# Reading a Binding Site: An Antibody Fv on a Fibronectin Type III Domain

An exposed tryptophan near the start of the target's chain is the landmark of this site. The target is a fibronectin type III domain-containing protein from Paenibacillus larvae, and the binder is an antibody Fv made of VH and VL. Structures and outcomes alike are computed here; nothing has been measured.

Target: MTLKWTPYDFDEKQVEPNYNVYRDGVIAKGVHKPFTTIESLQPNTEYAFKVSAADDNWGDLQFSDEIKVKTK

Starting binder, VH and VL: VH: EVQLVESGGGVVQPGGSLRLSCAASGFTFSDYYMSWIRQAPGKGLEWVSGISRSGRYTYYRDSVKGRFTISRDNSRKTLYLQMNSLRAEDTAVYYCARSLTKGGSFSAFGYWGQGTTVTVSS VL: DIVMTQTPLSLPVTPGEPASISCRSNQDDVIFLFNNYVEWYLQKPGQSPRLLIYKTSNRFSGVPDRFSGSGAGTDFTLRISRVEAEDVGVYYCMQEVAGIYTFGQGTKVDIK

Backbone model:
Amino acid sequence: MTLKWTPYDFDEKQVEPNYNVYRDGVIAKGVHKPFTTIESLQPNTEYAFKVSAADDNWGDLQFSDEIKVKTK
Amino acid sequence: EVQLVESGGGVVQPGGSLRLSCAASGFTFSDYYMSWIRQAPGKGLEWVSGISRSGRYTYYRDSVKGRFTISRDNSRKTLYLQMNSLRAEDTAVYYCARSLTKGGSFSAFGYWGQGTTVTVSS
Amino acid sequence: DIVMTQTPLSLPVTPGEPASISCRSNQDDVIFLFNNYVEWYLQKPGQSPRLLIYKTSNRFSGVPDRFSGSGAGTDFTLRISRVEAEDVGVYYCMQEVAGIYTFGQGTKVDIK
């Protein structure tokens, strides 16, 4: 499953873009690009995803809306 | 009034280079995401590249990545597109466009220039 | 990459009648758009493109209310409730995904 989102406009002083990807309310991974692939999902299973823009210390700055997806 | 005026188009051989400019006026240039969009003769619109307010983040369609470089000079209120290794398929009118809203959102293109023509032929 | 497919590509119209243009994304893989919006543009003959609709359904300033947009998921529609002669031109849908913008191929609207 590939997730994509609109890039955040990070402050000029931030070293690089950071995003926290949440699955069912828990951090699944941190990434530097406005997209990621989530693997090893169970078939026919509902997952809730959201993403945050994160600061240089990986603290959440701003969250996306949460979306729910059901795998096939 | 928002104005965007493109320049730097011309005729160039395959493998050649051109630098496009877009002079902006009537708004706070540094507040807006900017893009280049092109249109080949008789064809549709094709987004080429975009750049964040500060110029720190740049985005490219795959077919131009590595050949084209978008940049901006906020003190001169000017957007640039450096085009290298030009190909026949790069022949188009190139438009400068401004995002609809301020800030860090990737919004619609609310304002467009009149375009500058690039012709790549041998 | 996302491909936006417009139908029809050519739309002959009679003034006073309604018209509709569809835009569909080819998201074959499971791809999430947290901000799933489509924009619509009109390019009249000999002119630069103009924004008509942003965020799927909002008319841009100065756009007549006979234009409306709707849609969700992969399917979006532009409607003209009563076509006028000045509406002739090429209509494009557009979507942003992960900082990359993609236009549809265009729908040429012309008088029968």
């Amino acid at each position: 499953m590939t997730l994509k989102w609109t890039p955040y406009d990070f402050d000029e002083k931030q070293v690089e873009p950071n995003y926290n990807v949440y699955r069912d309310g828990v951090i699944a991974k941190g990434v530097h690009k406005p997209f990621t692939t989530i693997e090893s999902l169970q078939p026919n299973t509902e997952y809730a995803f959201k993403v945050s823009a994160a600061d240089d210390n990986w603290g959440d700055l701003q969250f996306s809306d949460e979306i729910k997806v059901k795998t096939k | 009034e928002v104005q965007l005026v493109e320049s730097g188009g011309g005729v160039v051989q395959p493998g050649g280079s051109l630098r496009l400019s877009c002079a902006a006026s009537g708004f706070t240039f540094s507040d807006y995401y900017m893009s280049w969009i092109r249109q080949a003769p008789g064809k549709g619109l094709e987004w080429v590249s975009g750049i964040s307010r500060s110029g720190r983040y740049t985005y490219y369609r795959d077919s131009v990545k590595g050949r084209f470089t978008i940049s901006r000079d906020n003190s001169r209120k000017t957007l640039y597109l450096q085009m290298n290794s030009l190909r026949a398929e790069d022949t188009a009118v190139y438009y400068c466009a401004r995002s609809l809203t301020k800030g860090g959102s990737f919004s619609a293109f609310g304002y467009w220039g009149q375009g500058t023509t690039v012709t790549v032929s041998s | 990459d996302i491909v936006m497919t417009q139908t029809p590509l050519s739309l002959p119209v009679t003034p006073g009648e309604p018209a509709s243009i569809s835009c569909r994304s080819n998201q074959d893989d499971v791809i999430f758009l947290f901000n799933n919006y489509v924009e619509w543009y009109l390019q009249k003959p000999g002119q630069s493109p103009r924004l008509l609709i942003y965020k799927t359904s909002n008319r841009f300033s100065g756009v007549p209310d006979r234009f409306s947009g709707s849609g969700a998921g992969t399917d979006f529609t532009l409607r003209i409730s009563r076509v006028e002669a000045e509406d002739v031109g090429v209509y494009y849908c557009m979507q942003e995904v992960a900082g990359i913008y993609t236009f549809g191929q265009g729908t040429k609207v012309d008088i029968k």

Residues are numbered sequentially along each chain. The tryptophan is target W5. In the starting model, VL F34 (CDR-L1) packs on it, while VL F32 covers target L3, F49 and I67. VH works an acidic loop: R53 (CDR-H2) forms a salt bridge with target D9. Each variant is built on the best-predicted design so far, called the parent, and compared with it.

## 1. VH position 57 and VL position 32

What happens to affinity for the target when Y to K at position 57 of VH and F to K at position 32 of VL are introduced into the binder?

Predicted affinity falls, and the parent stays. VH Y57 (CDR-H2) packs on target P17. VL F32 (CDR-L1) packs on target L3, F49 and I67, and its backbone pairs with that of K4. Neither lysine can be placed reliably. A charged side chain probably suits the greasy patch under position 32 poorly, but the two replacements cannot be separated.

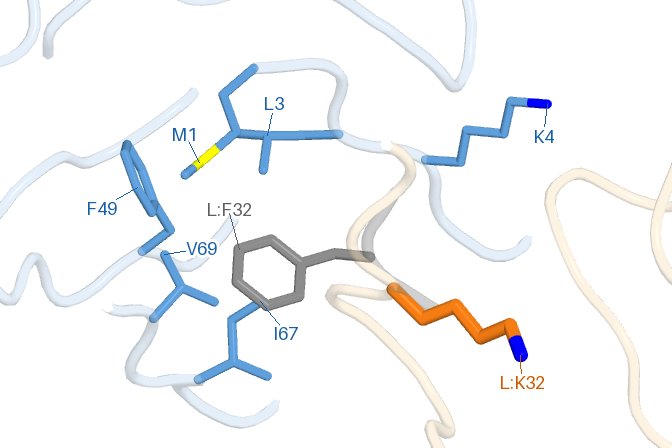
F to K at position 32 of VL, with the old side chain in gray, the new one in orange and target residues including L3, F49 and I67 in blue. In every panel, a dashed line is a polar contact in that particular model; only those that persist from model to model count as bonds in the text.

## 2. VH position 59 and VL position 98

What happens to binding in the variant with Y to I at position 59 of VH and A to T at position 98 of VL?

It likely goes down, so the parent is kept. VH Y59 (CDR-H2) packs on target P7, and VL A98 (CDR-L3) on K4 and P34. The model gives no trustworthy placement for either new side chain. Isoleucine lacks the aromatic ring that tyrosine lays against the proline, which may matter; the threonine's share is unknown.

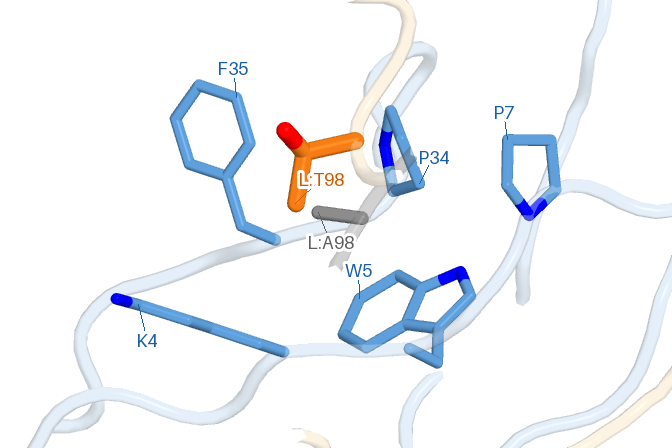
A to T at position 98 of VL, shown with target residues including K4, W5 and P34.

## 3. VH position 103 and VL position 98

I'd welcome your opinion on whether G to S at position 103 of VH, together with A to P at position 98 of VL, pushes the affinity of the binder up or down.

Down, by prediction, and the parent is unchanged. VH G103 (CDR-H3) only grazes target D9, whereas VL A98 packs on K4 and P34. The positions of both new residues are uncertain. Proline's rigid ring may not suit the CDR-L3 loop, though the pairing leaves that open.

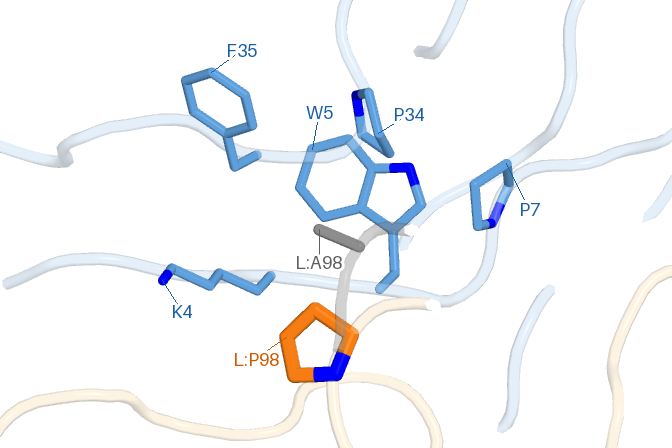
A to P at position 98 of VL, shown with target residues including K4, P34 and F35.

## 4. VH position 59 and VL position 32

Does combining Y to R at position 59 of VH with F to E at position 32 of VL reduce binding to the target?

Yes, the prediction is that it reduces it, and the parent stays. The parent's tyrosine packs on target P7, and its phenylalanine on L3, F49 and I67. Neither replacement settles into a dependable position. Both put charge where an aromatic ring met nonpolar residues, a likely mismatch, but the blame cannot be divided.

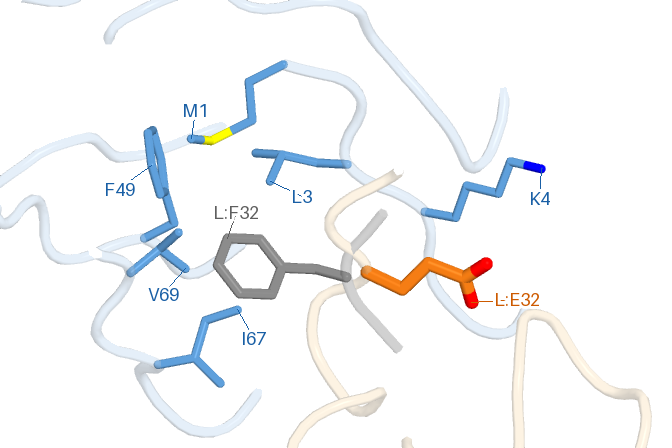
F to E at position 32 of VL, shown with target residues including L3, K4, F49 and I67.

## 5. VL position 32

Tell me what F to I at position 32 of VL does to affinity for the target.

It raises it, according to the prediction, and this variant becomes the parent. Yet the contacts shrink: phenylalanine packed on target L3, F49 and I67 and paired through its backbone with K4, while isoleucine makes only slight contact with K4. Isoleucine does keep the position nonpolar, but the contacts at this residue do not explain the gain.

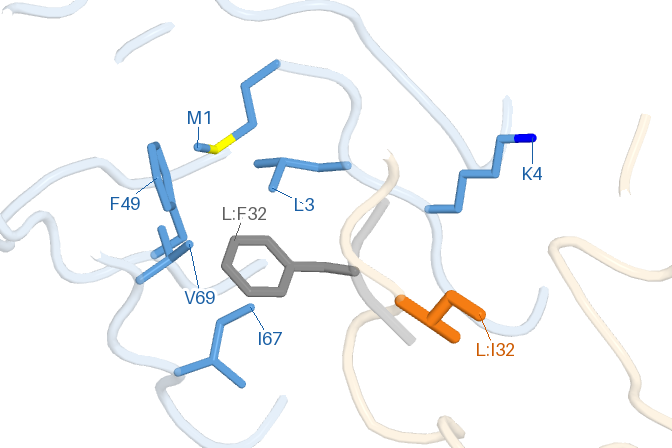
F to I at position 32 of VL, shown with target residues including L3, K4, F49 and I67.

## 6. VH position 104 and VL position 34

What happens to affinity for the target when G to H at position 104 of VH and F to W at position 34 of VL are introduced into the binder?

Predicted affinity rises, and both replacements are carried forward. VH G104 (CDR-H3) merely brushed target Y8 and D9; H104 packs on Y8, and both its backbone and its side chain hydrogen-bond to the backbone of D9. VL F34 packed on S64 alone in this parent; W34 reaches W5, T6, V51, A53, Q62, F63 and S64. Tryptophan's larger aromatic surface plausibly helps, but histidine arrives with it, so the credit stays shared.

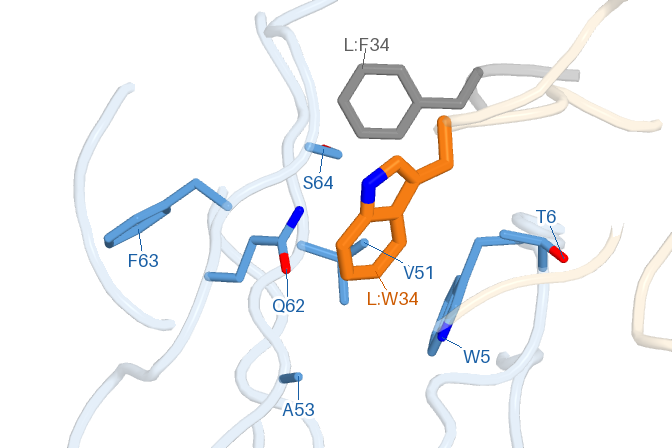
F to W at position 34 of VL, shown with target residues including W5, V51, Q62 and F63.

## 7. VH position 57 and VL position 31

What happens to binding in the variant with Y to S at position 57 of VH and I to L at position 31 of VL?

It likely stays put, and the parent is retained. VH Y57 packs on target D9 and P17, contacts that serine does not hold. VL I31 (CDR-L1) packs on M1, L3, I67 and V69; leucine packs on L3, F49 and I67 and keeps the backbone pairing with T2 and K4. The two are similar in size and equally nonpolar, which may be why this swap is tolerated.

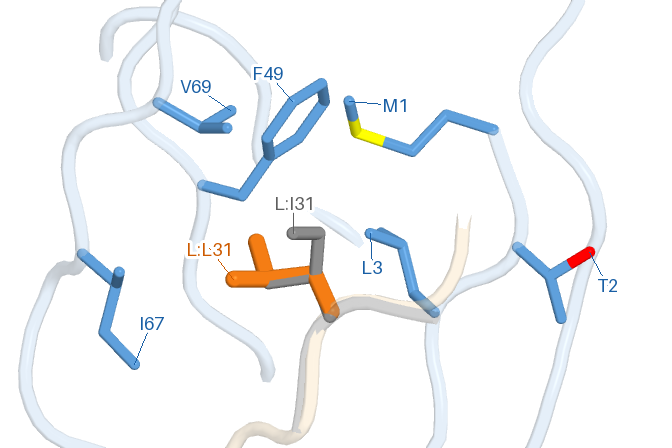
I to L at position 31 of VL, shown with target residues including M1, L3, F49 and I67.

## 8. VH position 59 and VL position 33

I'd welcome your opinion on whether Y to G at position 59 of VH, together with L to I at position 33 of VL, pushes the affinity of the binder up or down.

Down, and by a wide margin in the prediction; the parent remains. Glycine has no side chain to replace tyrosine's packing on target P7. At VL position 33 (CDR-L1), leucine packs on L3, W5, F49, K50, V51 and I67, while isoleucine keeps only L3, V51 and I67, plus the backbone pairing with K4. Lost nonpolar contact probably contributes, in proportions this pair cannot reveal.

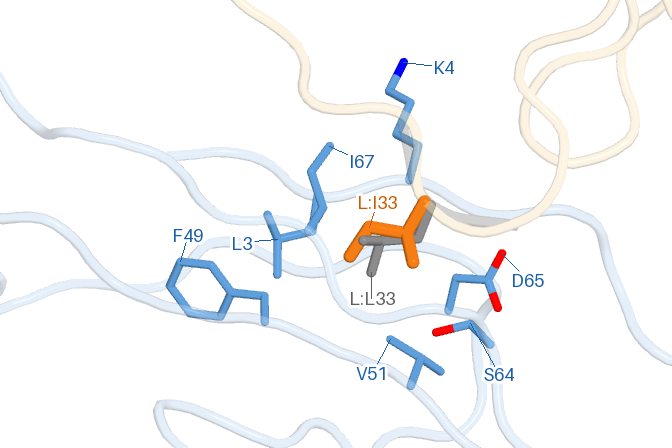
L to I at position 33 of VL, shown with target residues including L3, F49, V51 and I67.

## 9. VL position 33

Does L to E at position 33 of VL reduce binding to the target?

Yes, the model predicts a large reduction, so the parent stands. Leucine sits among target L3, W5, F49, V51 and I67, and glutamate finds no convincing position there. This replacement is alone, so the predicted loss belongs to it. Burying a charged group against mostly nonpolar neighbors is the likely cost.

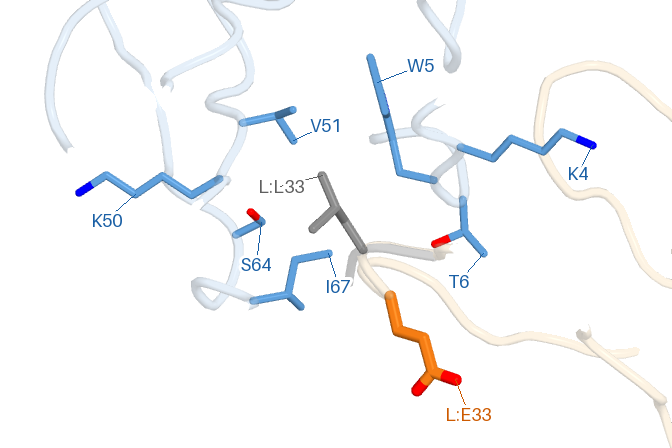
L to E at position 33 of VL, shown with target residues including K4, W5, V51 and I67.

## 10. VH position 59

Tell me what Y to M at position 59 of VH does to affinity for the target.

It lowers it greatly, by prediction, and the parent is kept. Tyrosine packs on target P7; methionine's placement is unclear. Methionine is nonpolar and fairly long but not aromatic, so the ring itself may be what P7 favors.

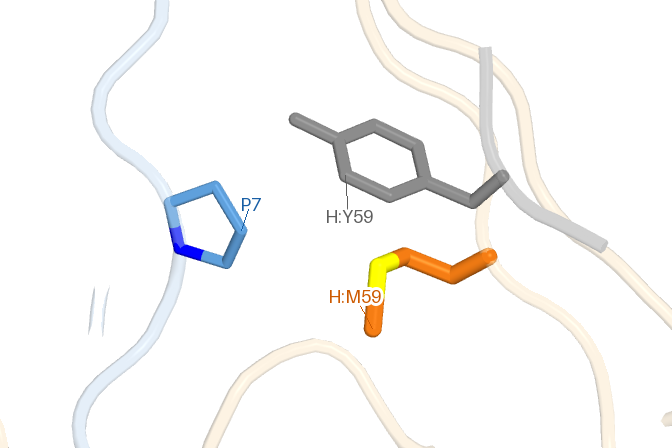
Y to M at position 59 of VH, shown with target P7.

## 11. VH position 53 and VL position 98

What happens to affinity for the target when R to K at position 53 of VH and A to P at position 98 of VL are introduced into the binder?

Predicted affinity falls sharply, leaving the parent in place. VH R53 packs on target D9 and forms a salt bridge with it; VL A98 packs on P34. Neither replacement is modelled with confidence. Lysine keeps the positive charge, so loss of charge cannot be the reason, and the contacts do not show which change does the harm.

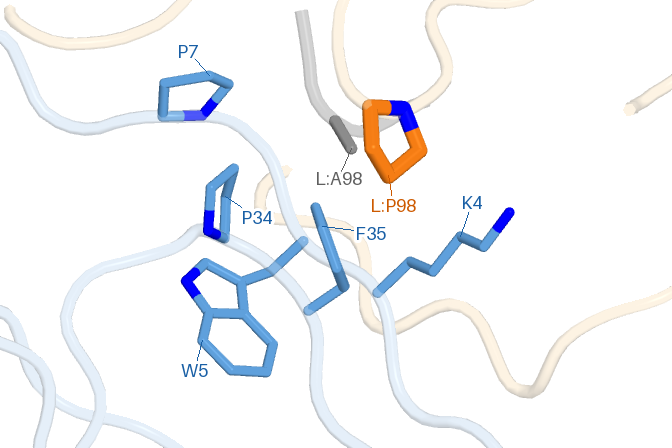
A to P at position 98 of VL, with the variant laid onto the earlier design's pose and target residues including K4, W5 and P34.

## 12. VH position 56

What happens to binding in the variant with R to D at position 56 of VH?

It likely goes down, and far; the parent stays. The side chain of R56 (CDR-H2) hydrogen-bonds to the backbone of target D11, E12, Q14 and V15. Aspartate holds no lasting contact, the whole pose shifts, and VH R53 loses its salt bridge with D9. Putting a negative charge beside an acidic loop is probably unfavorable.

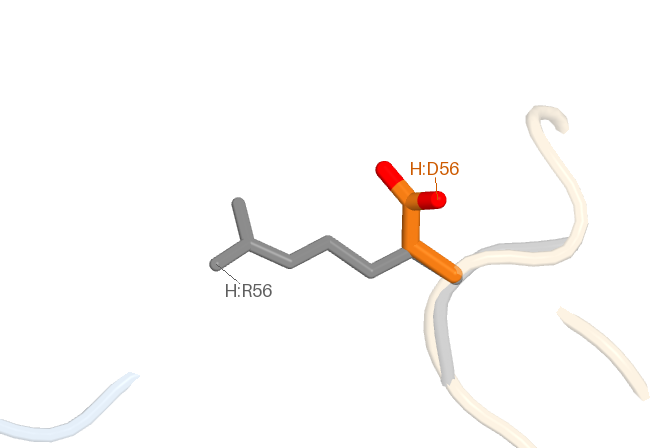
R to D at position 56 of VH, with the old binder laid onto the new pose and no target residue close enough to be drawn.

## 13. VH position 54

I'd welcome your opinion on whether S to R at position 54 of VH pushes the affinity of the binder up or down.

Down, with a large predicted drop, and the parent is unchanged. S54 (CDR-H2) packs on target E12; R54 has little more than a passing contact with V15. The pose shifts again: VH R56 gains a salt bridge with E16, but R53 loses its own with D9. Arginine's charge should suit this acidic loop, so its bulk may be the problem.

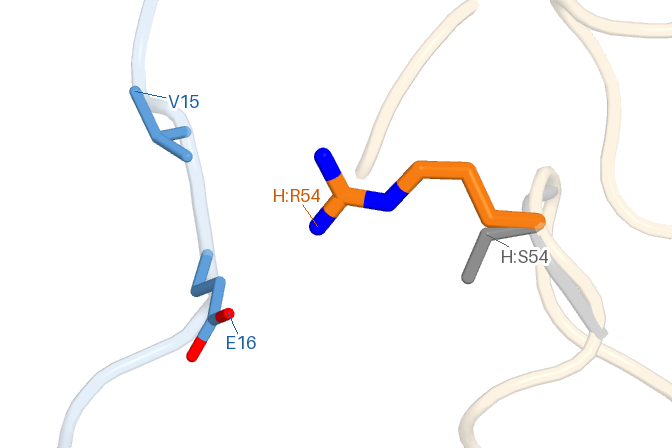
S to R at position 54 of VH, with the old binder laid onto the new pose and target residues V15 and E16.

## 14. VL positions 32 and 34

Does combining I to E at position 32 with W to S at position 34, both in VL, reduce binding to the target?

Yes, the predicted reduction is large, and the parent is kept. I32 has only light contact with target K4 and I67, and E32 does little more. W34 packs on a broad surface from W5 to S64; serine keeps W5 and hydrogen-bonds to T6, but loses V51, A53, Q62, F63 and S64. Serine is probably too small to cover that surface, though glutamate may add to the loss.

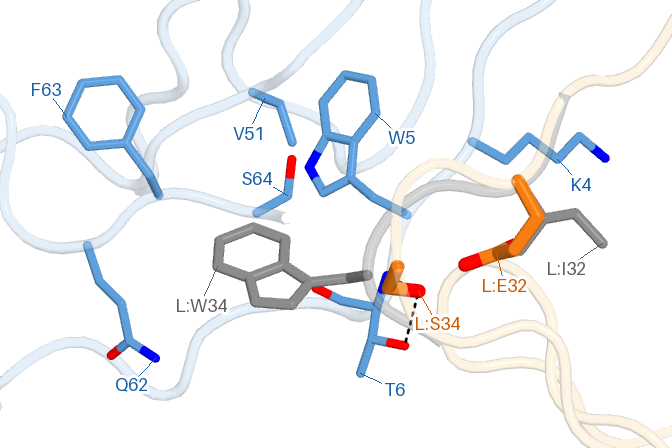
I to E at position 32 and W to S at position 34 of VL, shown with target residues including K4, W5, T6 and F63.

## 15. VH position 33 and VL position 98

Tell me what Y to Q at position 33 of VH and A to T at position 98 of VL do to affinity for the target.

Together they raise it strongly, by prediction, and the variant becomes the new parent. VH Y33 (CDR-H1) packed on target D9; Q33 hydrogen-bonds to it instead. VL A98 packed on P34; T98 packs on K4, P34 and F35, and its backbone pairs with W5. VH R53 also gains a salt bridge with D11. Glutamine's polarity may suit D9, but neither replacement can claim the gain. The same threonine accompanied a predicted loss beside Y to I at VH position 59.

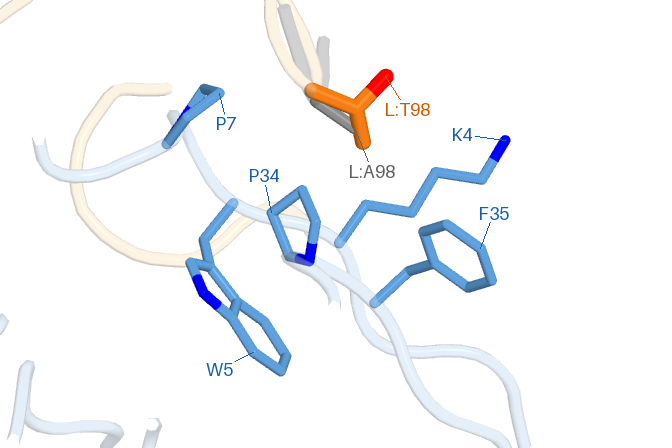
A to T at position 98 of VL, shown with target residues including K4, W5, P34 and F35.

## The design that results

The best-predicted design is this last parent, modelled as binding far more strongly than the start. It carries Q33 and H104 in VH, and I32, W34 and T98 in VL.

Final binder, VH and VL: VH: EVQLVESGGGVVQPGGSLRLSCAASGFTFSDYQMSWIRQAPGKGLEWVSGISRSGRYTYYRDSVKGRFTISRDNSRKTLYLQMNSLRAEDTAVYYCARSLTKGHSFSAFGYWGQGTTVTVSS VL: DIVMTQTPLSLPVTPGEPASISCRSNQDDVIILWNNYVEWYLQKPGQSPRLLIYKTSNRFSGVPDRFSGSGAGTDFTLRISRVEAEDVGVYYCMQEVTGIYTFGQGTKVDIK

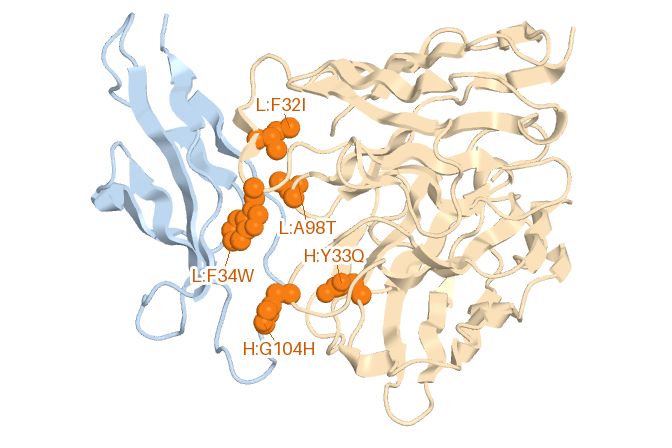
The whole final complex, with the target in pale blue, the binder in pale orange and the side chains that differ from the start as orange spheres.

## What this target wants from a binder

The predictions favor a nonpolar CDR-L1 against the strands around target W5. VL position 33 should stay leucine: glutamate alone is predicted to be very costly, and isoleucine fared badly in company. Position 34 appears to want a large aromatic, preferably tryptophan, though both tests there were paired. Position 31 accepts isoleucine or leucine. At position 32, isoleucine is favored on its own, while lysine and glutamate appeared only in losing pairs.

On the VH side, the acidic loop favors arginine at 56, and probably at 53, where lysine was tested only alongside another change. Position 54 should stay small. Position 59 favors tyrosine against target P7, since isoleucine, arginine, glycine and methionine all accompany predicted losses, methionine by itself. Position 57 seems more forgiving, at least of serine.

Glutamine at VH 33, histidine at VH 104 and threonine at VL 98 are supported only as parts of pairs. Avoid charge in the nonpolar patch, negative charge facing the acidic loop and, more tentatively, proline at VL 98.